The target is a type II toxin-antitoxin system RelE/ParE family toxin from Hyphomicrobiales.

Target sequence: MKHRLTPKADTDIAGILRSTRKMFGPQQVLAYAKIISDGIDMVASDPNRVNCRVQDDVGAGVKSFHLEHVSARKGSASHQLFFVLKPDEDGQEEVVILSVLHDRMTPRRRLARVLRDEEVELPTASDPRR

Starting nanobody (VHH) binder, numbered sequentially along the chain: EVQLVESGGGTVQPGGSLRLSCEVSGTNFKIYLYGWDRQAPGKQRELVATITRDGITNYADSVKGRFAISRDKDKNTVYLEMNNLKPEDTAVYYCDVTYFDYIRKPFKQSWGQGTQVTVSS

Structure prediction before any mutation:
């Protein structure tokens, strides 16, 4: 399946690489960058795989994929991909990588802007009774 | 594949200033992180400064307040403004980039050949 990254996702990746370079040096930058790109490829190949979790409380149709599943080793990565499926200009579904967030970040606040820019509906907290 | 060309090195007296430039050329790539490293004779290469594609900077403690990294958002060019230079700043300065290669589709890191900075009386 075709995919693209939002400007937010690009900014997030740049920040992750910066932090990795600062903390662990240049060799670990490439190792972690490979984990990120492999995770994106896994999501694009099957966005409904069991490790793609529904995140409708963040936005309509939003899903996440924890990068630890690239190696299937818990703790091997500390970030998650957030994505949606949208039609491209030809009407074919594509994976849109919205953001790459650290486990400690709150997705609802961090994704509000990119969800609006991508025209994804935010959830409405409502009492199902009237 | 990208090519990196550093310029702006030279010899200055202590307290002087230099501005390094690094021009990145090539096709089908996107740069996520620029860096400047340096290596003095007999020492290990050390990180000097980094800047992300969206302008977030980081500096080694030894250069904070004296050096400023910047980039041209319209070009693939990164700069290092070096002020109040000291003899211990004498080194070969290397630029580097971490980028995505759209043709081969991996993240890569490329380094320039370096430019000499000498601070001497």
């Amino acid at each position: 399946m075709k995919h693209r990254l939002t400007p937010k996702a690009d900014t997030d990746i740049a920040g992750i690489l910066r932090s990795t370079r600062k903390m662990f040096g240049p060799q670990q930058v490439l190792a972690y960058a490979k984990i990120i790109s492999d995770g994106i490829d896994m999501v694009a190949s099957d966005p409904n795989r069991v490790n793609c979790r529904v995140q409708d409380d963040v936005g309509a149709g939003v899903k996440s994929f924890h990068l630890e599943h690239v190696s299937a080793r818990k703790g091997s990565a500390s970030h998650q991909l957030f994505f949606v499926l949208k039609p491209d200009e030809d009407g074919q579904e594509e994976v849109v990588i919205l953001s790459v967030l650290h486990d400690r970040m709150t997705p609802r606040r961090r994704l509000a802007r990119v969800l609006r820019d991508e025209e994804v509906e935010l959830p409405t907290a409502s009492d199902p009774r009237r | 594949e990208v090519q990196l060309v550093e310029s702006g090195g030279g010899t200055v007296q202590p307290g002087g200033s230099l501005r390094l430039s690094c021009e990145v050329s090539g096709t089908n790539f996107k740069i996520y992180l620029y860096g400047w490293d340096r290596q003095a004779p007999g020492k290990q290469r050390e990180l000097v400064a980094t800047i992300t594609r969206d302008g977030i900077t980081n500096y080694a403690d030894s250069v904070k307040g004296r050096f400023a990294i910047s980039r041209d958002k319209d070009k693939n060019t990164v700069y290092l403004e070096m002020n109040n230079l000291k003899p211990e700043d004498t080194a070969v300065y290397y630029c580097d980039v971490t980028y995505f290669d759209y043709i081969r589709k991996p993240f890569k890191q490329s380094w320039g050949q370096g430019t000499q900075v000498t601070v001497s009386s």

All structures and binding effects described here are computed rather than measured, so however plausible they look, they remain predictions.

## Trial 1: Y32->K

The replacement Y32->K, in the binder's CDR1, makes the modelled interaction much weaker. In the starting design, the tyrosine hydrogen-bonds to target D10 and lies against target D10, I13 and A14. Lysine could in principle pair with the aspartate, but a thin, charged chain is probably a poor substitute for a ring over the two nonpolar residues. The variant cannot be placed reliably on the target, and the starting design remains the parent sequence, on which the next trial builds.

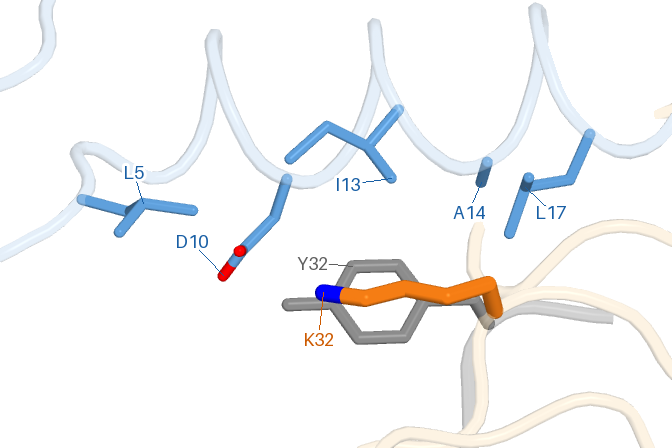
Y32->K laid onto the parent's pose near target D10, I13 and A14, with the old side chain gray, the new one orange and target residues blue. Throughout, dashed lines are the polar contacts of just the one model drawn; a bond that most other predictions lack is treated as absent in the text.

## Trial 2: Y32->K and T98->V

Pairing Y32->K with T98->V in CDR3 also gives far weaker predicted binding. Binder T98 rests against target V29, a neighbor that should suit valine. No dependable pose emerges to test that idea, and the lysine alone could account for the loss.

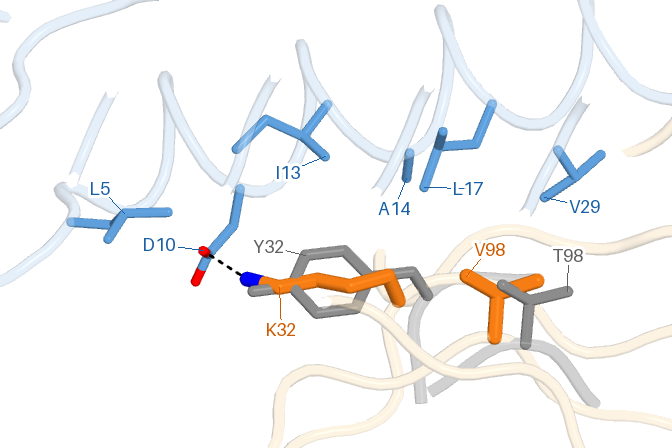
Y32->K and T98->V with target D10, I13, A14 and V29.

## Trial 3: Y32->L and I56->L

With Y32->L and the CDR2 replacement I56->L, the nanobody is predicted to bind much worse. Leucine at binder position 32 is hydrophobic but cannot hydrogen-bond to target D10, while I56->L reshapes a side chain that leans on target R18. The new contacts are uncertain, and the two effects cannot be separated.

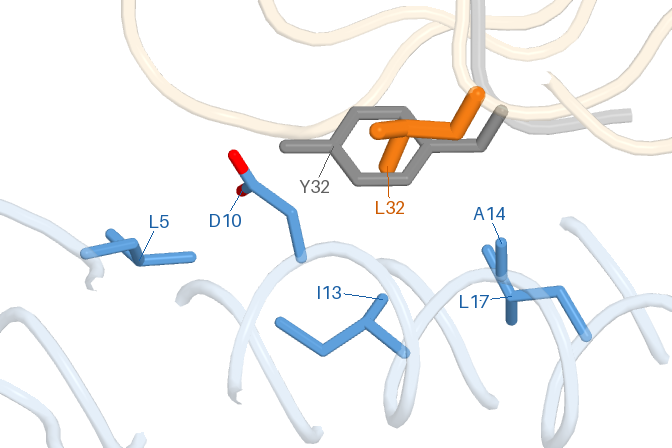
Y32->L beside target D10, I13 and A14.

## Trial 4: Y32->L and N58->D

Y32->L combined with N58->D in CDR2 is expected to hurt badly. Binder L32 still touches target D10, I13 and A14, but without the hydrogen bond. Binder N58 lay against target K22, whereas D58 forms salt bridges with target R18 and K22.

Those bridges look attractive, yet elsewhere in CDR2, binder R53, D54 and T57 lose their contacts with target A14, T11 and R18, respectively. Exposed charge pairs compete with water, and these may be too weak to repay the losses.

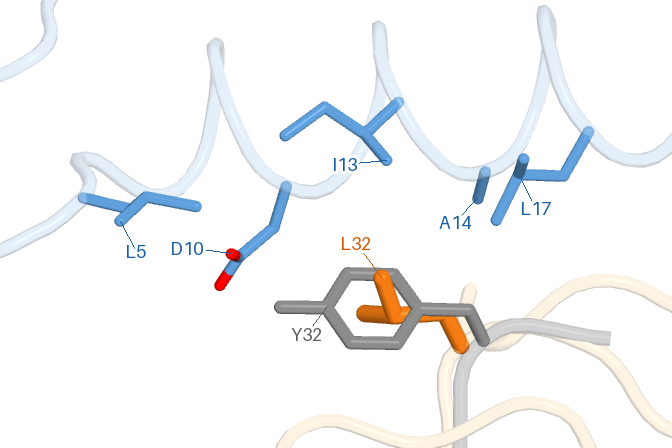
Y32->L among target L5, D10, I13, A14 and L17.

## Trial 5: Y32->R, N58->D and F107->M

Predicted binding is much weaker when Y32->R, N58->D and the CDR3 replacement F107->M come together. In the parent sequence, F107 covers a largely nonpolar patch formed by target I13, L17, A33 and S37. Two interface rings thus give way to flexible chains, which may fit less snugly. With no trustworthy model of the complex, no single replacement can be blamed.

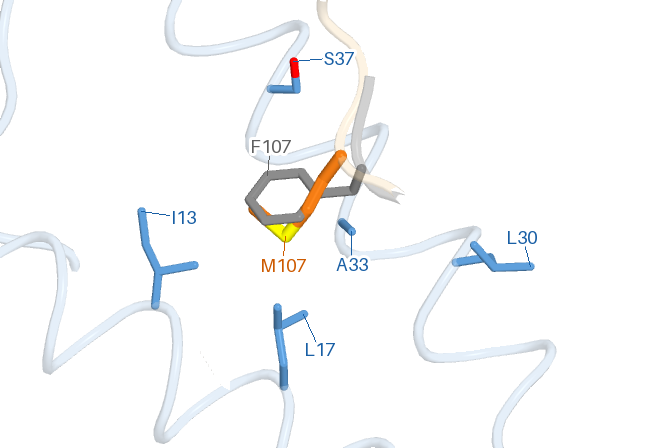
F107->M with target I13, L17, A33 and S37.

## Trial 6: D54->M

The single CDR2 replacement D54->M greatly weakens the modelled interaction. Binder D54 only rests against target T11, and the variant's placement is unresolved, so the contacts do not explain a loss this large. Aspartate followed by glycine often stabilizes a tight turn, so its role here may be to shape the loop.

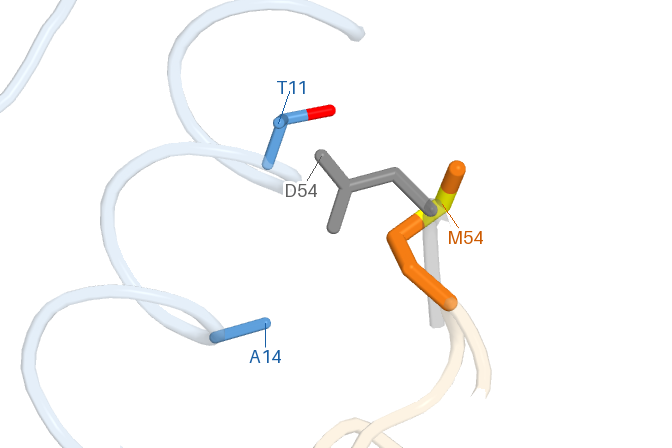
D54->M near target T11 and A14.

## Trial 7: I56->V and F107->W

The design carrying I56->V and F107->W is predicted to bind better. Binder V56 touches target R18, as isoleucine did. Binder W107 keeps a ring against target I13, L17 and A33, and its indole NH adds a hydrogen bond to the backbone of A33, something phenylalanine cannot do. Binder W111 also comes to rest on target P26.

The tryptophan looks like the more probable source of the gain, although neither replacement is tested alone. Both enter the parent sequence.

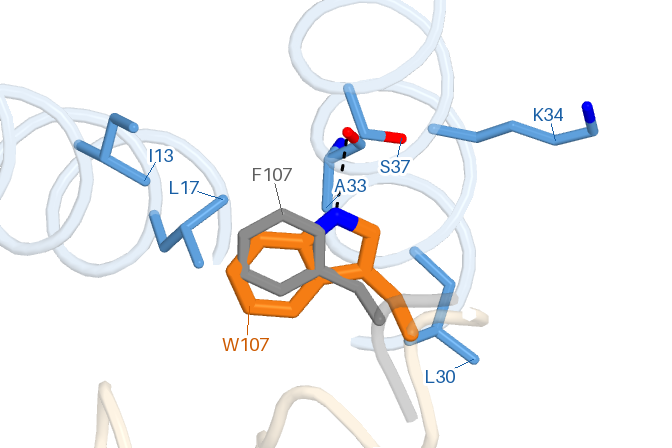
F107->W with target I13, L17, A33 and S37.

## Trial 8: L33->Q, T52->I and T98->N

Changing all three loops through L33->Q, T52->I and T98->N leaves predicted binding far weaker. In the parent sequence, L33 nestles against target L17, R18 and R21, T52 against target A14 and R18, and T98 against target V29. Glutamine and asparagine would put polar amides next to hydrocarbon, which is costly without hydrogen-bond partners. That explanation is tentative, since the variant's binding geometry is uncertain.

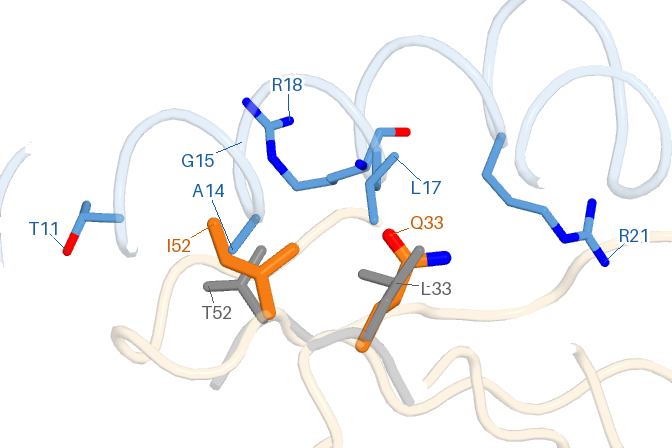
T52->I and L33->Q laid onto the parent's pose near target A14, L17, R18 and R21.

## Trial 9: T52->I and T57->R

Two CDR2 replacements, T52->I and T57->R, are together expected to hurt. Binder I52 meets target A14 and R18 just as threonine did, and binder position 57 only grazes R18 with either side chain. Binder N58 switches its hydrogen bond from target K22 to R18, and binder W107 gains one to target S37. These shifts offer no clear reason for the decline.

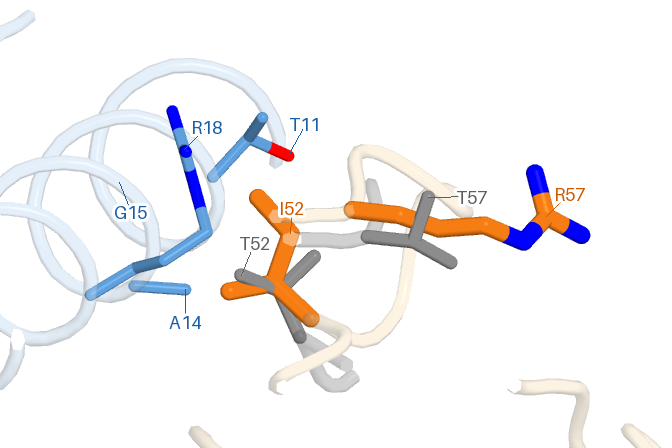
T52->I and T57->R beside target A14 and R18.

## Trial 10: R53->Q and W107->Y

The modelled interaction gets much weaker with R53->Q in CDR2 and W107->Y in CDR3. Binder R53 forms a salt bridge with target D10 in the current parent sequence, and glutamine exchanges it for a hydrogen bond to target T11. Binder Y107 touches only target A33, giving up target I13 and L17 along with the backbone hydrogen bond. Uncovering that nonpolar patch is a likely cost, though the glutamine may contribute too.

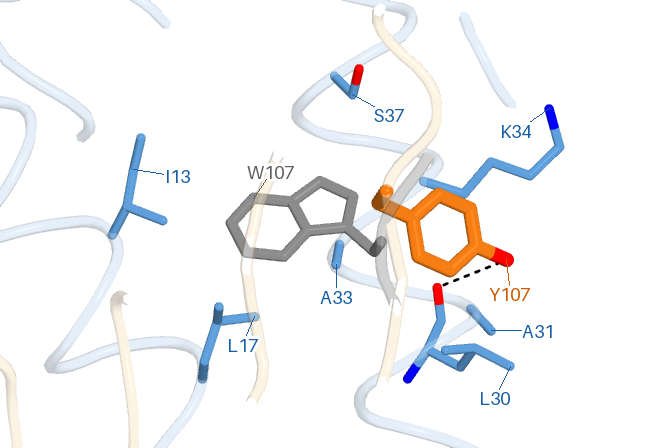
W107->Y with target I13, L17, A33 and S37.

## Trial 11: L33->R, T50->S and N58->R

A variant with L33->R, T50->S and N58->R is predicted to bind far worse. Beforehand, binder L33 sits against target L17, R18 and R21, binder T50 in CDR2 brushes the two arginines, and binder N58 hydrogen-bonds to target K22. Adding two positive charges opposite this basic stretch plausibly causes repulsion, but there is no reliable pose to confirm it.

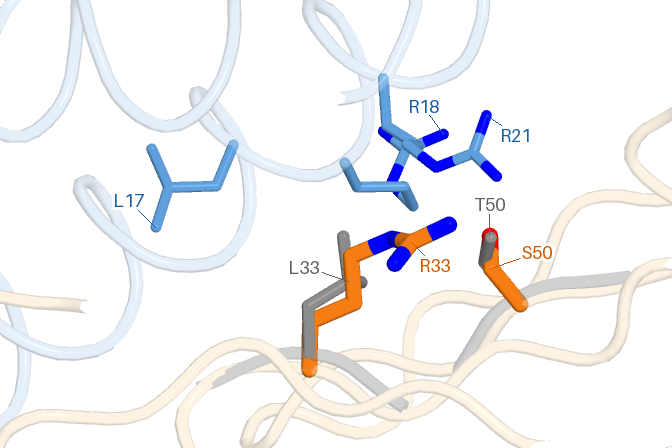
L33->R and T50->S laid onto the parent's pose near target L17, R18 and R21.

## Trial 12: T98->M

On its own, T98->M makes predicted binding much weaker. Methionine keeps the threonine's contact with target V29 and extends to target L30. Meanwhile, binder Y32 reaches target L17 and binder W111 leaves target P26. The longer side chain may disturb how CDR3 sits, although the contacts alone do not account for the size of the drop.

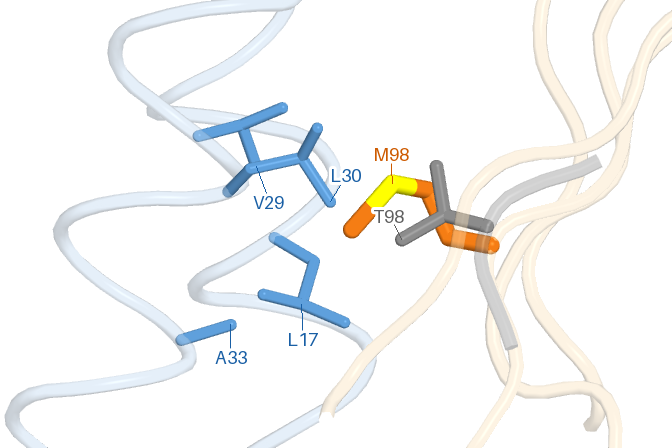
T98->M with target L17, V29, L30 and A33.

## Trial 13: T52->R

T52->R weakens the modelled interaction. Arginine retains the contacts with target A14 and R18 and adds target G15. Some contacts appear elsewhere, but binder L33 loses target R21, binder V56 loses target R18, and binder N58 no longer hydrogen-bonds to target K22. Since both designs with isoleucine here also fared poorly, a small side chain may be what lets the neighbors settle.

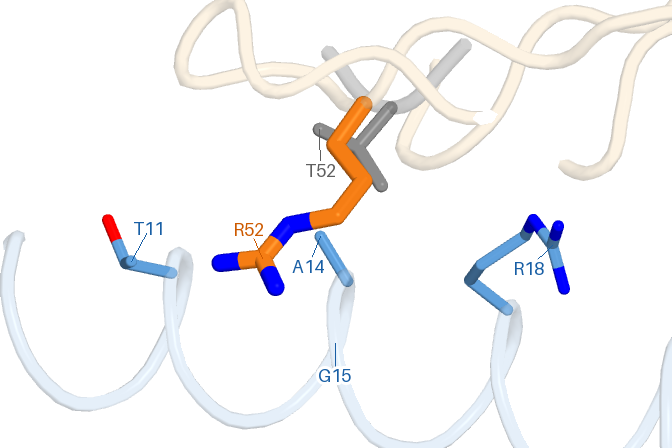
T52->R beside target A14, G15 and R18.

## Trial 14: R53->F

The replacement R53->F is expected to help. Arginine's salt bridge to target D10 gives way to a ring lying across target D10, T11 and A14, and binder K30 loses its own bridge to D10 as well. Covering this piece of helix, where the small alanine leaves room for a flat ring, appears to be worth more than those charge pairs. F53 joins the parent sequence.

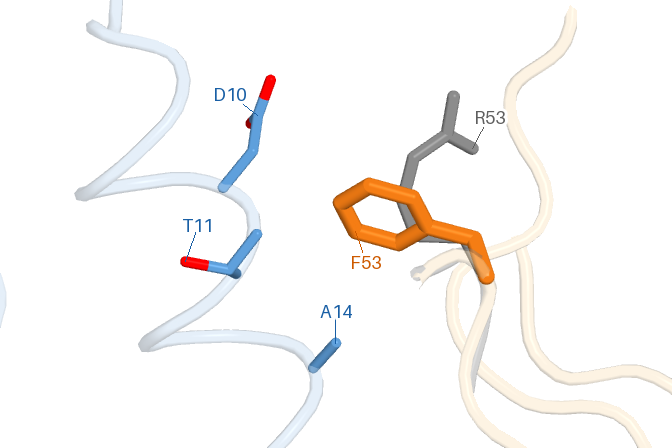
R53->F with target D10, T11 and A14.

## Trial 15: N58->S

Predicted binding is essentially unchanged by N58->S. Binder N58 touches target R18 and K22 and hydrogen-bonds to the lysine, while the shorter serine touches and hydrogen-bonds to R18 alone. One polar contact seems to stand in for the other, and the parent sequence keeps N58.

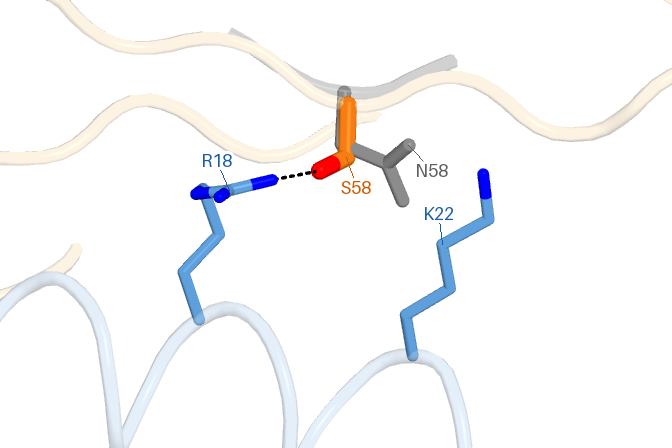
N58->S near target R18 and K22.

## Trial 16: F29->V, N58->S and Q109->M

With F29->V in CDR1, N58->S in CDR2 and Q109->M in CDR3, the modelled interaction gets stronger. Binder Q109 touched target P26 and L30 and hydrogen-bonded to the P26 backbone. Methionine gives up that bond but spreads over target R21, P26, V29 and L30, a mostly hydrophobic surface suited to a flexible, nonpolar chain. Nearby, binder W107 gains a hydrogen bond to target S37, and binder T98 loses target V29.

Binder S58 again bonds to target R18 and was neutral alone, while binder position 29 has no lasting target contact before or after. M109 is therefore the likeliest contributor, though an indirect effect of V29 remains possible. All three replacements are carried forward.

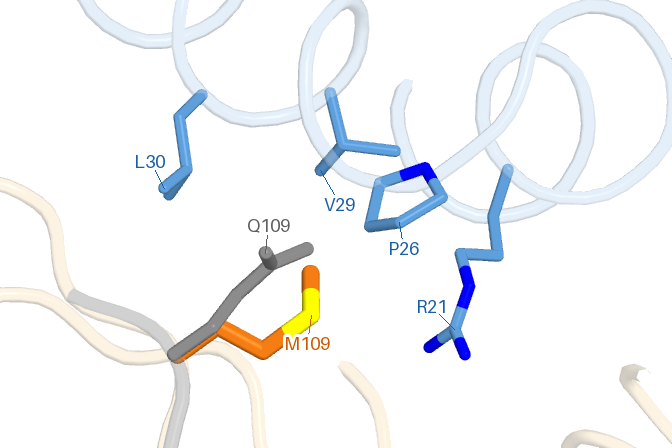
Q109->M among target R21, P26, V29 and L30.

## Trial 17: Y32->L and F53->L

After Y32->L and F53->L, the nanobody is predicted to bind much worse. Binder L32 keeps the tyrosine's neighbors but lacks its hydrogen bond to target D10, and binder L53 touches target D10 and T11 without reaching A14. Binder K30 regains its salt bridge to target D10, while binder L33 slips off target R21. Hydrophobicity alone apparently cannot replace this pair of rings, and the parent sequence stands.

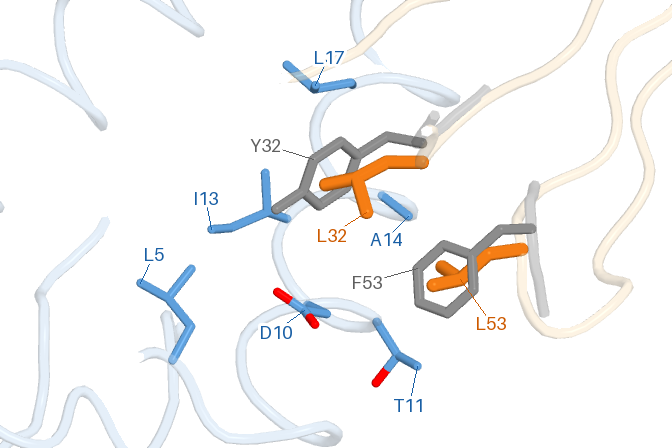
Y32->L and F53->L with target D10, T11, I13 and A14.

## What the target favors

The best design comes from trial 16. It carries F29->V, R53->F, I56->V, N58->S, F107->W and Q109->M, and is predicted to bind far better than the starting nanobody.

Final sequence: EVQLVESGGGTVQPGGSLRLSCEVSGTNVKIYLYGWDRQAPGKQRELVATITFDGVTSYADSVKGRFAISRDKDKNTVYLEMNNLKPEDTAVYYCDVTYFDYIRKPWKMSWGQGTQVTVSS

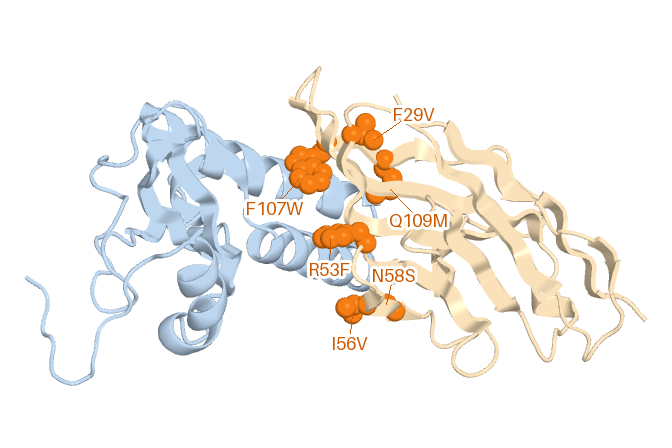
The whole final complex, with the target pale blue, the binder pale orange and the side chains that differ from the start as orange spheres.

The predictions favor a binder that covers the nonpolar parts of the target's helices and adds well-placed hydrogen bonds. At binder position 32, that means tyrosine, which covers target I13 and A14 while bonding to D10; every design without it is predicted to bind much worse. Phenylalanine at binder position 53, over target D10, T11 and A14, is the one gain shown in isolation. Combined replacements support tryptophan at binder position 107, against target I13, L17 and A33, and methionine at 109, against target P26, V29 and L30.

Along the target's basic stretch, the favored design keeps binder L33 against target L17, R18 and R21, with a small threonine at position 52 and either serine or asparagine at 58. Binder D37 and D96 form salt bridges with target R21, though no trial tests them.

The predictions argue against removing the interface rings, placing arginines opposite target R18, R21 and K22, and putting methionine in place of binder D54 or T98. They also caution against judging a replacement by its new contacts alone, because an added salt bridge or a longer reach can come with losses at neighboring positions.